Researcher: The target is a stress-response A/B barrel domain-containing protein from Pezizomycotina.

Target sequence: MAANTVVHIVLLQFTEGTASDAVKPLCDAFIKLKDTCIHPETQKPYILSIKGGFDNSIEDLQHGYTHAFVLEFATTWDRDYYVEKDPAHQVFKGALKAGGLANVTVVDFTDGVY

Starting nanobody, numbered sequentially: EVQLVESGGGLVQPGGSLTLSCAASGSISDLYVIAWYRQAPGKKRELVAGILGGDFIFYMDSVKGRFTISRDNAKNSVYLQMNSLRAEDTAVYYCAALEVKGGRVTFYWGQGTLVTVSS

Here is the predicted structure of the unmutated complex.
Amino acid sequence: MAANTVVHIVLLQFTEGTASDAVKPLCDAFIKLKDTCIHPETQKPYILSIKGGFDNSIEDLQHGYTHAFVLEFATTWDRDYYVEKDPAHQVFKGALKAGGLANVTVVDFTDGVY
Amino acid sequence: EVQLVESGGGLVQPGGSLTLSCAASGSISDLYVIAWYRQAPGKKRELVAGILGGDFIFYMDSVKGRFTISRDNAKNSVYLQMNSLRAEDTAVYYCAALEVKGGRVTFYWGQGTLVTVSS
Repeated sequence: MAANTVVHIVLLQFTEGTASDAVKPLCDAFIKLKDTCIHPETQKPYILSIKGGFDNSIEDLQHGYTHAFVLEFATTWDRDYYVEKDPAHQVFKGALKAGGLANVTVVDFTDGVY
Repeated sequence: EVQLVESGGGLVQPGGSLTLSCAASGSISDLYVIAWYRQAPGKKRELVAGILGGDFIFYMDSVKGRFTISRDNAKNSVYLQMNSLRAEDTAVYYCAALEVKGGRVTFYWGQGTLVTVSS
């Protein structure tokens, strides 16, 4: 049942000099998407989990990214809706861009598929 | 159910100012998102400014420094103060809200108010 989950990894780079207290509301809003993203066909939340935080890696391999978020979806259909159509996600993306986002990198995979 | 009604649109010269209002039929203090959008002729509706999570105010680059969003919870109203208006600001402006209540999430749109910036 869970073997086909889709993992959506988002790396965020905020512009140099962006204060941590200016970033925290955006991070909280990212986590809140688990509650606010509702699929129109089921009328239910469809994001299985969101985790994220400030980079605390020690190998100096983060390439300027400051934050990472990991989302999990049950299907590629749910991930595609999130990316392309979800209005709560669209508002969040606008806020994120306005809040000093310098760069973003996304990598997706289906769990267990190599 | 929340109803949103915009007002304050009109014809204004470049460099002028205009204040848009959005009256809500219910309390706005509990709304997760309050936002202004606009749609210019022949273009997609675009986000202009918003209030996220009750107190995080943001502006898109095209209006930053010229527009100010605010709210008056006692009057259940949201405002968009538009200064230094340009021809490219000509659009129908929409108030929008995202309500999270219980397990239910609903996105509401107003009917729109026209702003024309022309010399």

Modeller: All structures and binding effects here are computed by a prediction model, not measured in a laboratory.

Researcher: What does Tyr32Asn + Phe107Leu do to the binder?

Modeller: It is predicted to be strongly deleterious. In the starting binder, Tyr32 of CDR1 rests against target Lys32 and Thr36, while Phe107 of CDR3 covers target Pro87 and Val91. The candidate cannot be placed reliably, perhaps because both smaller side chains give up broad aromatic surfaces.

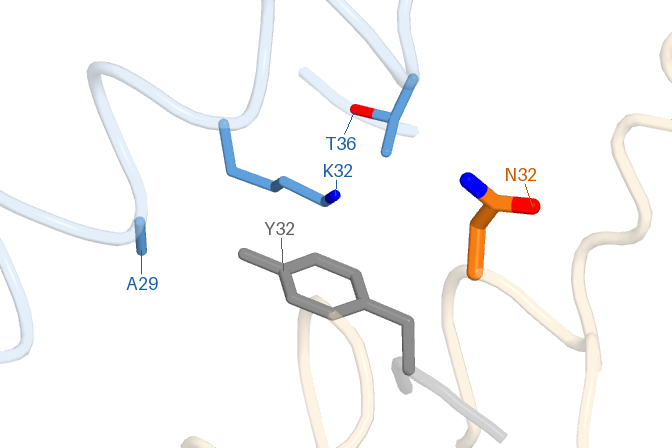
Tyr32Asn, with the old side chain gray and the new one orange, beside target Ala29, Lys32 and Thr36 in blue. These views use one predicted model apiece and draw its polar contacts as dashes; some don't hold up in repeat predictions, and the text doesn't count them.

Researcher: What about Phe58Leu + Tyr59Phe + Val105Ile?

Modeller: That candidate is far less likely to bind, by the model. In CDR2, Phe58 lies across target Gly94, Ala95 and Ala98, with Tyr59 just grazing the last. In CDR3, Val105 meets target Thr36 and Ile38. No dependable pose emerges, and the mutations' effects cannot be separated.

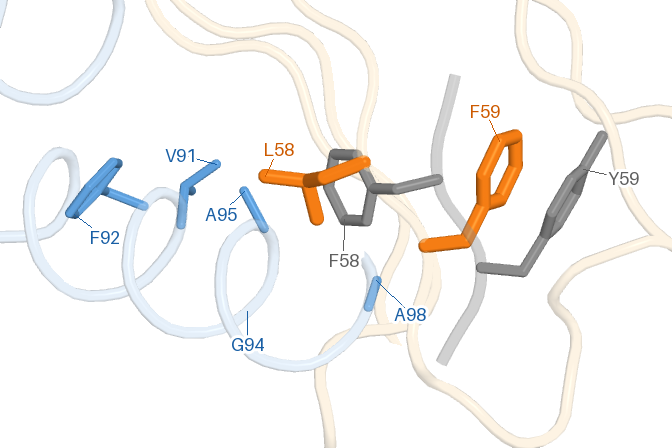
Phe58Leu and Tyr59Phe near target Gly94, Ala95 and Ala98.

Researcher: And Phe58Ile + Val105Leu?

Modeller: The pair is expected to reduce affinity sharply. Both positions stay hydrophobic, yet their original packing gives way to an uncertain placement. Shape may matter as much as greasiness.

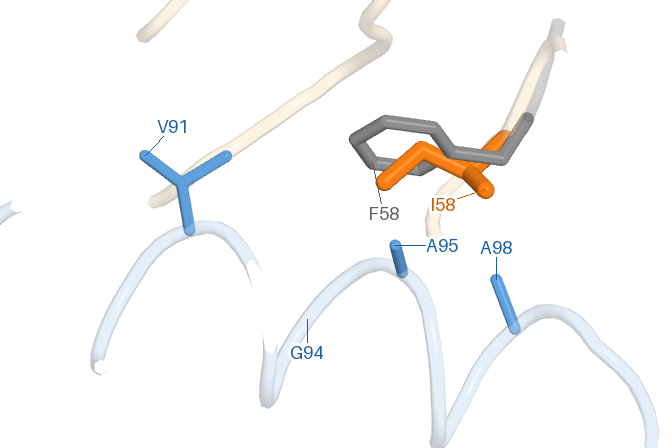
Phe58Ile overlaid on the earlier pose, beside target Gly94, Ala95 and Ala98.

Researcher: How does Tyr32Asp + Val33Leu + Phe58Ala fare?

Modeller: It is computed to be highly unfavorable. It removes two interface rings and reshapes binder Val33, which touches target Val91. Aspartate could in principle pair with target Lys32, but there is no trustworthy pose to support that.

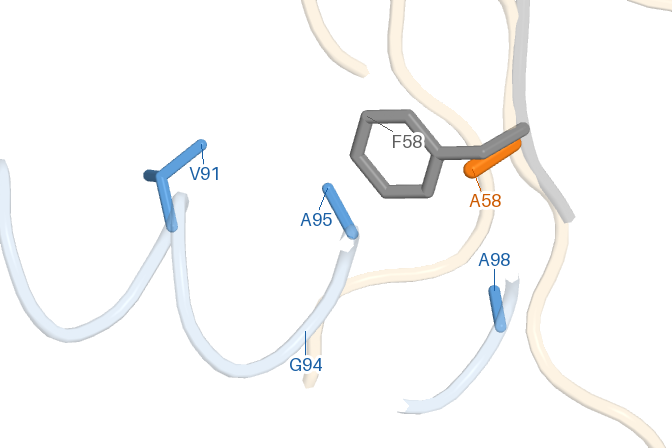
Phe58Ala overlaid on the earlier pose, near target Val91, Gly94 and Ala95.

Researcher: Suppose the mutations are Tyr32Phe + Phe58Tyr + Phe107Leu.

Modeller: By the model, binding becomes much less likely, and the starting design remains the incumbent. The binder loses a hydroxyl near target Lys32, adds one near target Gly94 and gives up the ring on target Pro87. Without a settled pose, contacts cannot say which matters.

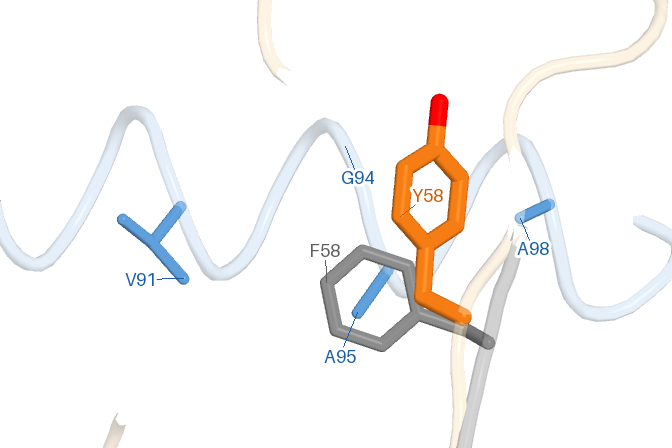
Phe58Tyr superimposed on the earlier pose, with target Gly94, Ala95 and Ala98.

Researcher: What happens with Val33Ile alone?

Modeller: It is predicted to be beneficial, and this candidate becomes the incumbent. Valine in this CDR1 position touches target Val91, while isoleucine also reaches target Ala88, a helical turn away. The extra carbon plausibly fills a small nonpolar gap. Elsewhere, binder Leu98 gains target Thr36, and binder Phe107 loses target Val91.

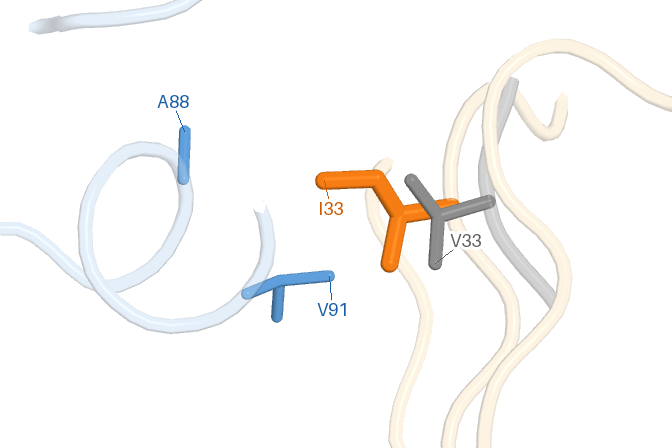
Val33Ile beside target Ala88 and Val91.

Researcher: With Ile33 in place, what about Phe58Tyr + Leu98Ile?

Modeller: A large reduction in affinity is expected. The incumbent's Phe58 spans target Val91, Gly94, Ala95 and Ala98, and its CDR3 Leu98 bridges target Thr36 and Ala88. The candidate has no convincing placement. Either the added hydroxyl or the shifted branch could spoil the fit.

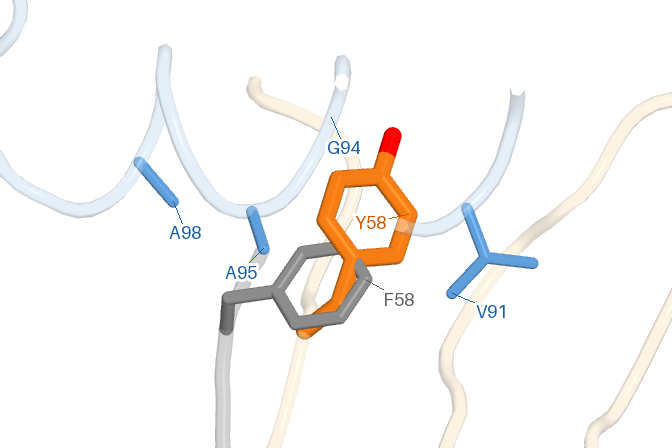
Phe58Tyr near target Val91, Gly94, Ala95 and Ala98.

Researcher: And Ile33Val + Phe107Leu?

Modeller: That is computed to be very unfavorable. Restoring valine gives up target Ala88, and binder Phe58 loses target Ala98, although Leu107 still touches target Pro87. Undoing the earlier gain probably contributes, but the smaller side chain at 107 may too.

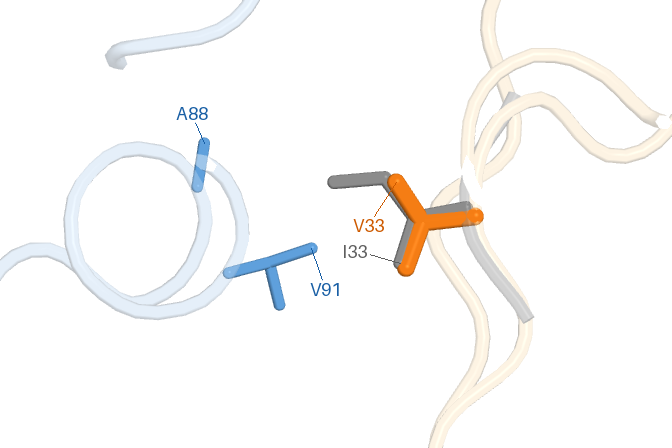
Ile33Val next to target Ala88 and Val91.

Researcher: What comes of Phe56Tyr + Val100Leu?

Modeller: The pair is expected to enhance affinity, and both are carried forward. In CDR2, Phe56 touches target Leu26 and Ala95, whereas tyrosine lies along target Ala22, Pro25 and Leu26. In CDR3, Val100 brushes target Thr36, and leucine extends that light contact to target Lys32 and Asp35. A better seated ring is plausible, but neither mutation is tested alone.

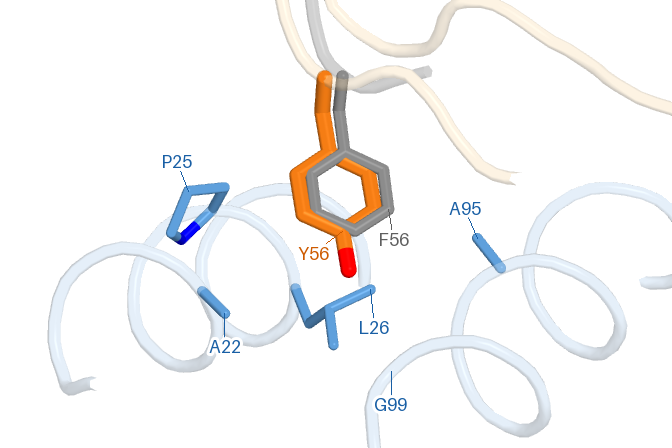
Phe56Tyr among target Ala22, Pro25, Leu26 and Ala95.

Researcher: How about Phe58Tyr + Leu100Asp?

Modeller: It is predicted to be severely deleterious. Asp100 turns a glancing contact into a salt bridge with target Lys32, but Tyr58 keeps only target Gly94. The pose shifts: binder Leu52 trades target Ala29 for Val91, and binder Met60 loses target Gly94. The charge pair apparently cannot offset the disturbed packing.

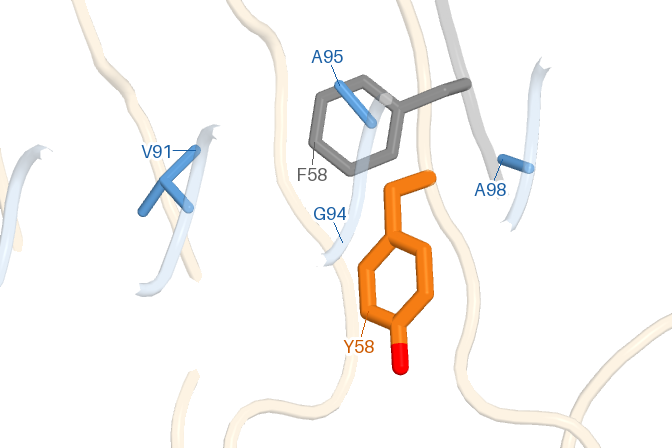
Phe58Tyr alongside target Val91, Gly94, Ala95 and Ala98.

Researcher: What does Leu52Thr do by itself?

Modeller: It leaves the nanobody far less likely to bind, by the model. Leu52 in CDR2 sits against target Ala29, and with threonine no reliable pose is found. A shorter, more polar side chain probably serves this nonpolar spot poorly.

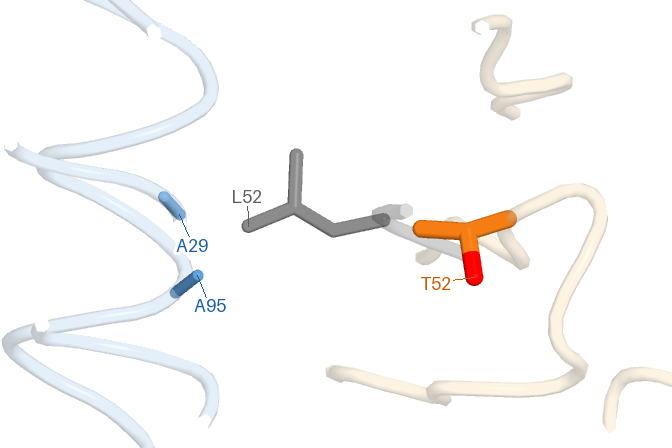
Leu52Thr overlaid on the earlier pose, near target Ala29 and Ala95.

Researcher: And Val105Ala?

Modeller: That is predicted to be neutral, so the incumbent keeps valine. Alanine still touches target Thr36 and Ile38, suggesting that little bulk is needed there. Elsewhere, target Ala88 exchanges binder Leu98 for Ile33, whose contact with it comes and goes, and binder Tyr56 loses target Ala22.

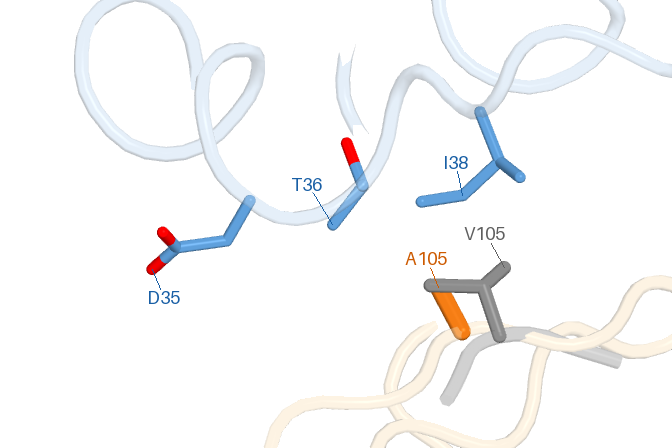
Val105Ala beside target Asp35, Thr36 and Ile38.

Researcher: What about Phe58Met alone?

Modeller: It is computed to be strongly unfavorable. Replacing the ring that covers target Val91, Gly94, Ala95 and Ala98 is enough to leave the pose undetermined. Glycine and alanine expose a fairly flat helix face, which likely suits a rigid ring better than a flexible chain.

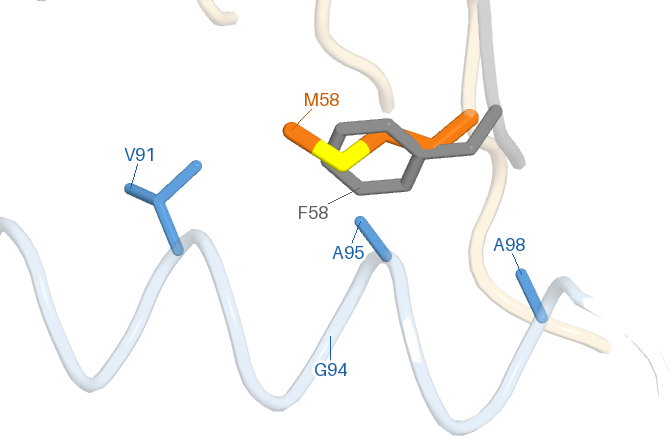
Phe58Met superimposed on the earlier pose, with target Val91, Gly94, Ala95 and Ala98.

Researcher: How does Leu31Phe + Leu52Ile + Gly53Ala compare?

Modeller: This candidate is more likely to bind, by the model, and becomes the incumbent. Binder position 52 moves from target Ala29 to Val91, binder Ile33 regains target Ala88, and binder Tyr56 lets go of target Ala22. Positions 31 and 53 make no steady target contact before or after. Closer hydrophobic packing around target Val91 could explain the gain, but so could an effect on loop shape.

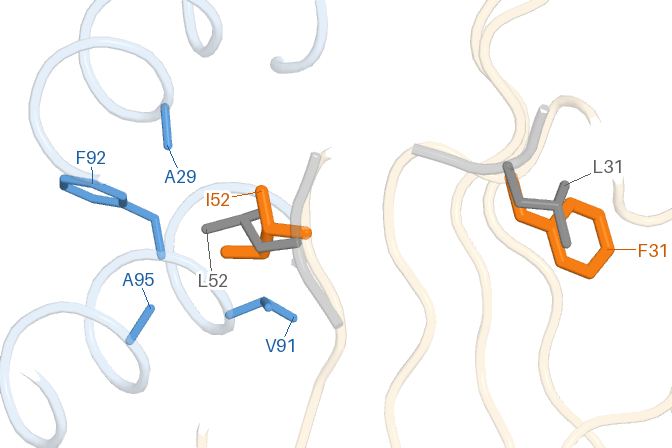
Leu52Ile and Leu31Phe, with target Ala29, Val91, Phe92 and Ala95.

Researcher: From there, what about Tyr32Asn + Tyr56Leu + Phe107Val?

Modeller: These are expected to reduce affinity greatly. They strip away the rings lying on target Lys32 and Thr36, on Pro25 and Leu26, and on Pro87. No credible pose remains, so the cost of each is unknown.

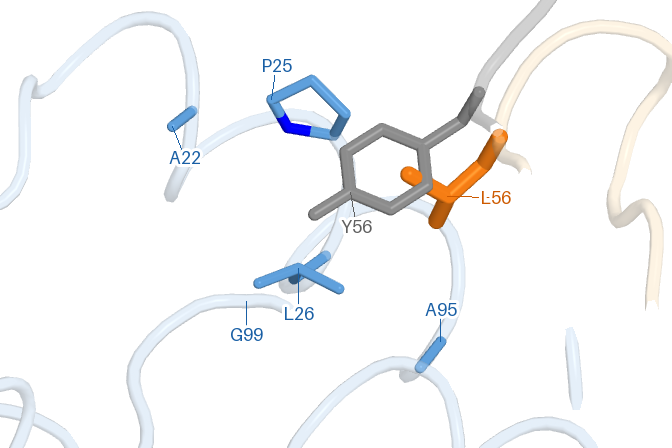
Tyr56Leu near target Ala22, Pro25 and Leu26.

Researcher: And Phe58Val + Val105Tyr?

Modeller: The combination is predicted to be highly deleterious. Tyr105 leaves target Ile38, lies against target Lys32, Asp35 and Thr36, and hydrogen bonds to that lysine. Binder Tyr37 also bonds to the backbone of target Pro87. However, Val58 holds only target Gly94 and Ala95, and binder Met60 loses that glycine. Those losses may outweigh the new bonds.

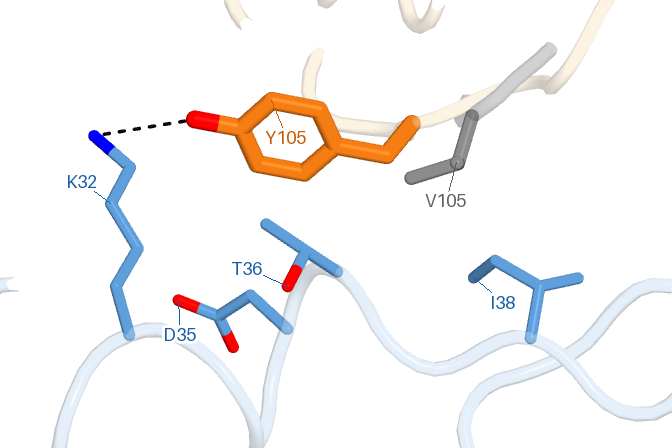
Val105Tyr among target Lys32, Asp35, Thr36 and Ile38.

Researcher: What follows from Tyr56Phe + Phe58Leu?

Modeller: Binding is much less likely, by the model. Phe56 keeps target Leu26 but trades Pro25 for Ala95 and Ala98, while Leu58 loses target Val91 and Ala98. New framework contacts appear, including a salt bridge from binder Asp61 to target Lys97. Since earlier incumbents carry Phe56, the missing ring at 58 seems the likelier main cause.

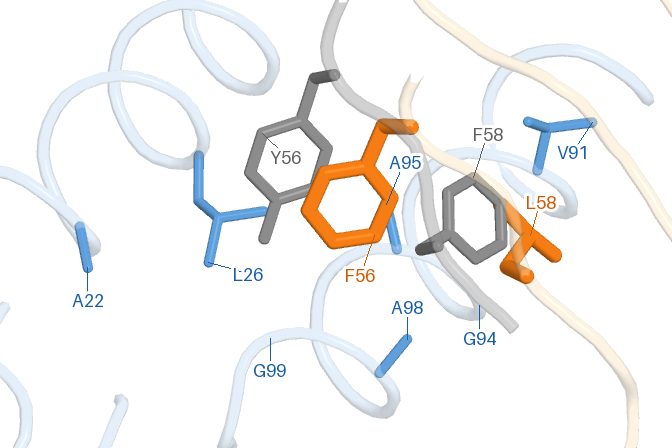
Phe58Leu and Tyr56Phe near target Leu26, Val91, Ala95 and Ala98.

Researcher: What does Tyr56Ala do?

Modeller: It is computed to be unfavorable, so tyrosine stays. The ring's packing on target Pro25 and Leu26 disappears, alanine finds no steady partner, and binder Ile52 loses target Val91. The ring may therefore support neighbouring CDR2 packing as well as its own.

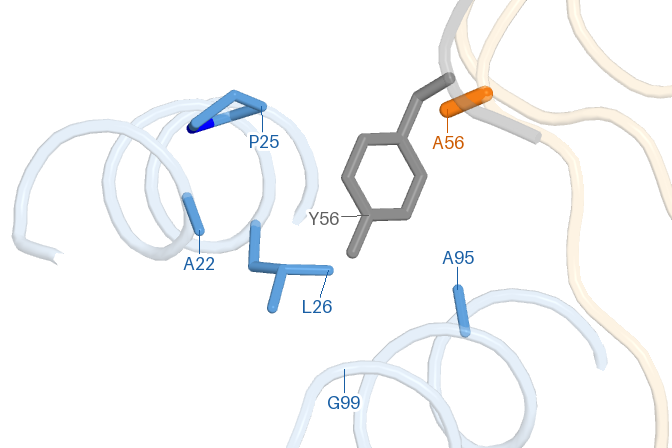
Tyr56Ala beside target Ala22, Pro25 and Leu26.

Researcher: Which design comes out best overall?

Modeller: The one carrying Leu31Phe + Val33Ile + Leu52Ile + Gly53Ala + Phe56Tyr + Val100Leu. By the model, it is far more likely to bind than the start, and its interface is confidently predicted.

Final sequence: EVQLVESGGGLVQPGGSLTLSCAASGSISDFYIIAWYRQAPGKKRELVAGIIAGDYIFYMDSVKGRFTISRDNAKNSVYLQMNSLRAEDTAVYYCAALELKGGRVTFYWGQGTLVTVSS

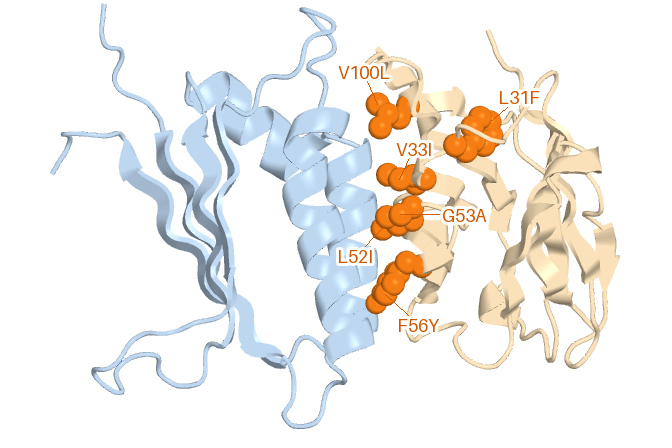
The final complex, with the target pale blue, the binder pale orange and side chains that differ from the start as orange spheres.

Researcher: What does this target want from a binder?

Modeller: The predictions favor closely fitted nonpolar packing against its helices. The clearest preference is for binder Phe58 across target Val91, Gly94, Ala95 and Ala98. Every candidate replacing it, even with tyrosine, is computed to be much worse, though only methionine is tested alone.

Around it, they favor Ile33 against target Ala88 and Val91, leucine or isoleucine at binder position 52, and a ring at 56, with tyrosine lying on target Pro25 and Leu26 in the best design. Binder Tyr32, Leu98 and Phe107 also carry contacts and seem worth keeping, although they are only ever mutated in combination. Binder position 105 accepts valine or alanine.

The predictions argue against threonine at 52, trimming 56 to alanine, and giving up Phe58's packing, even when new hydrogen bonds or salt bridges appear elsewhere.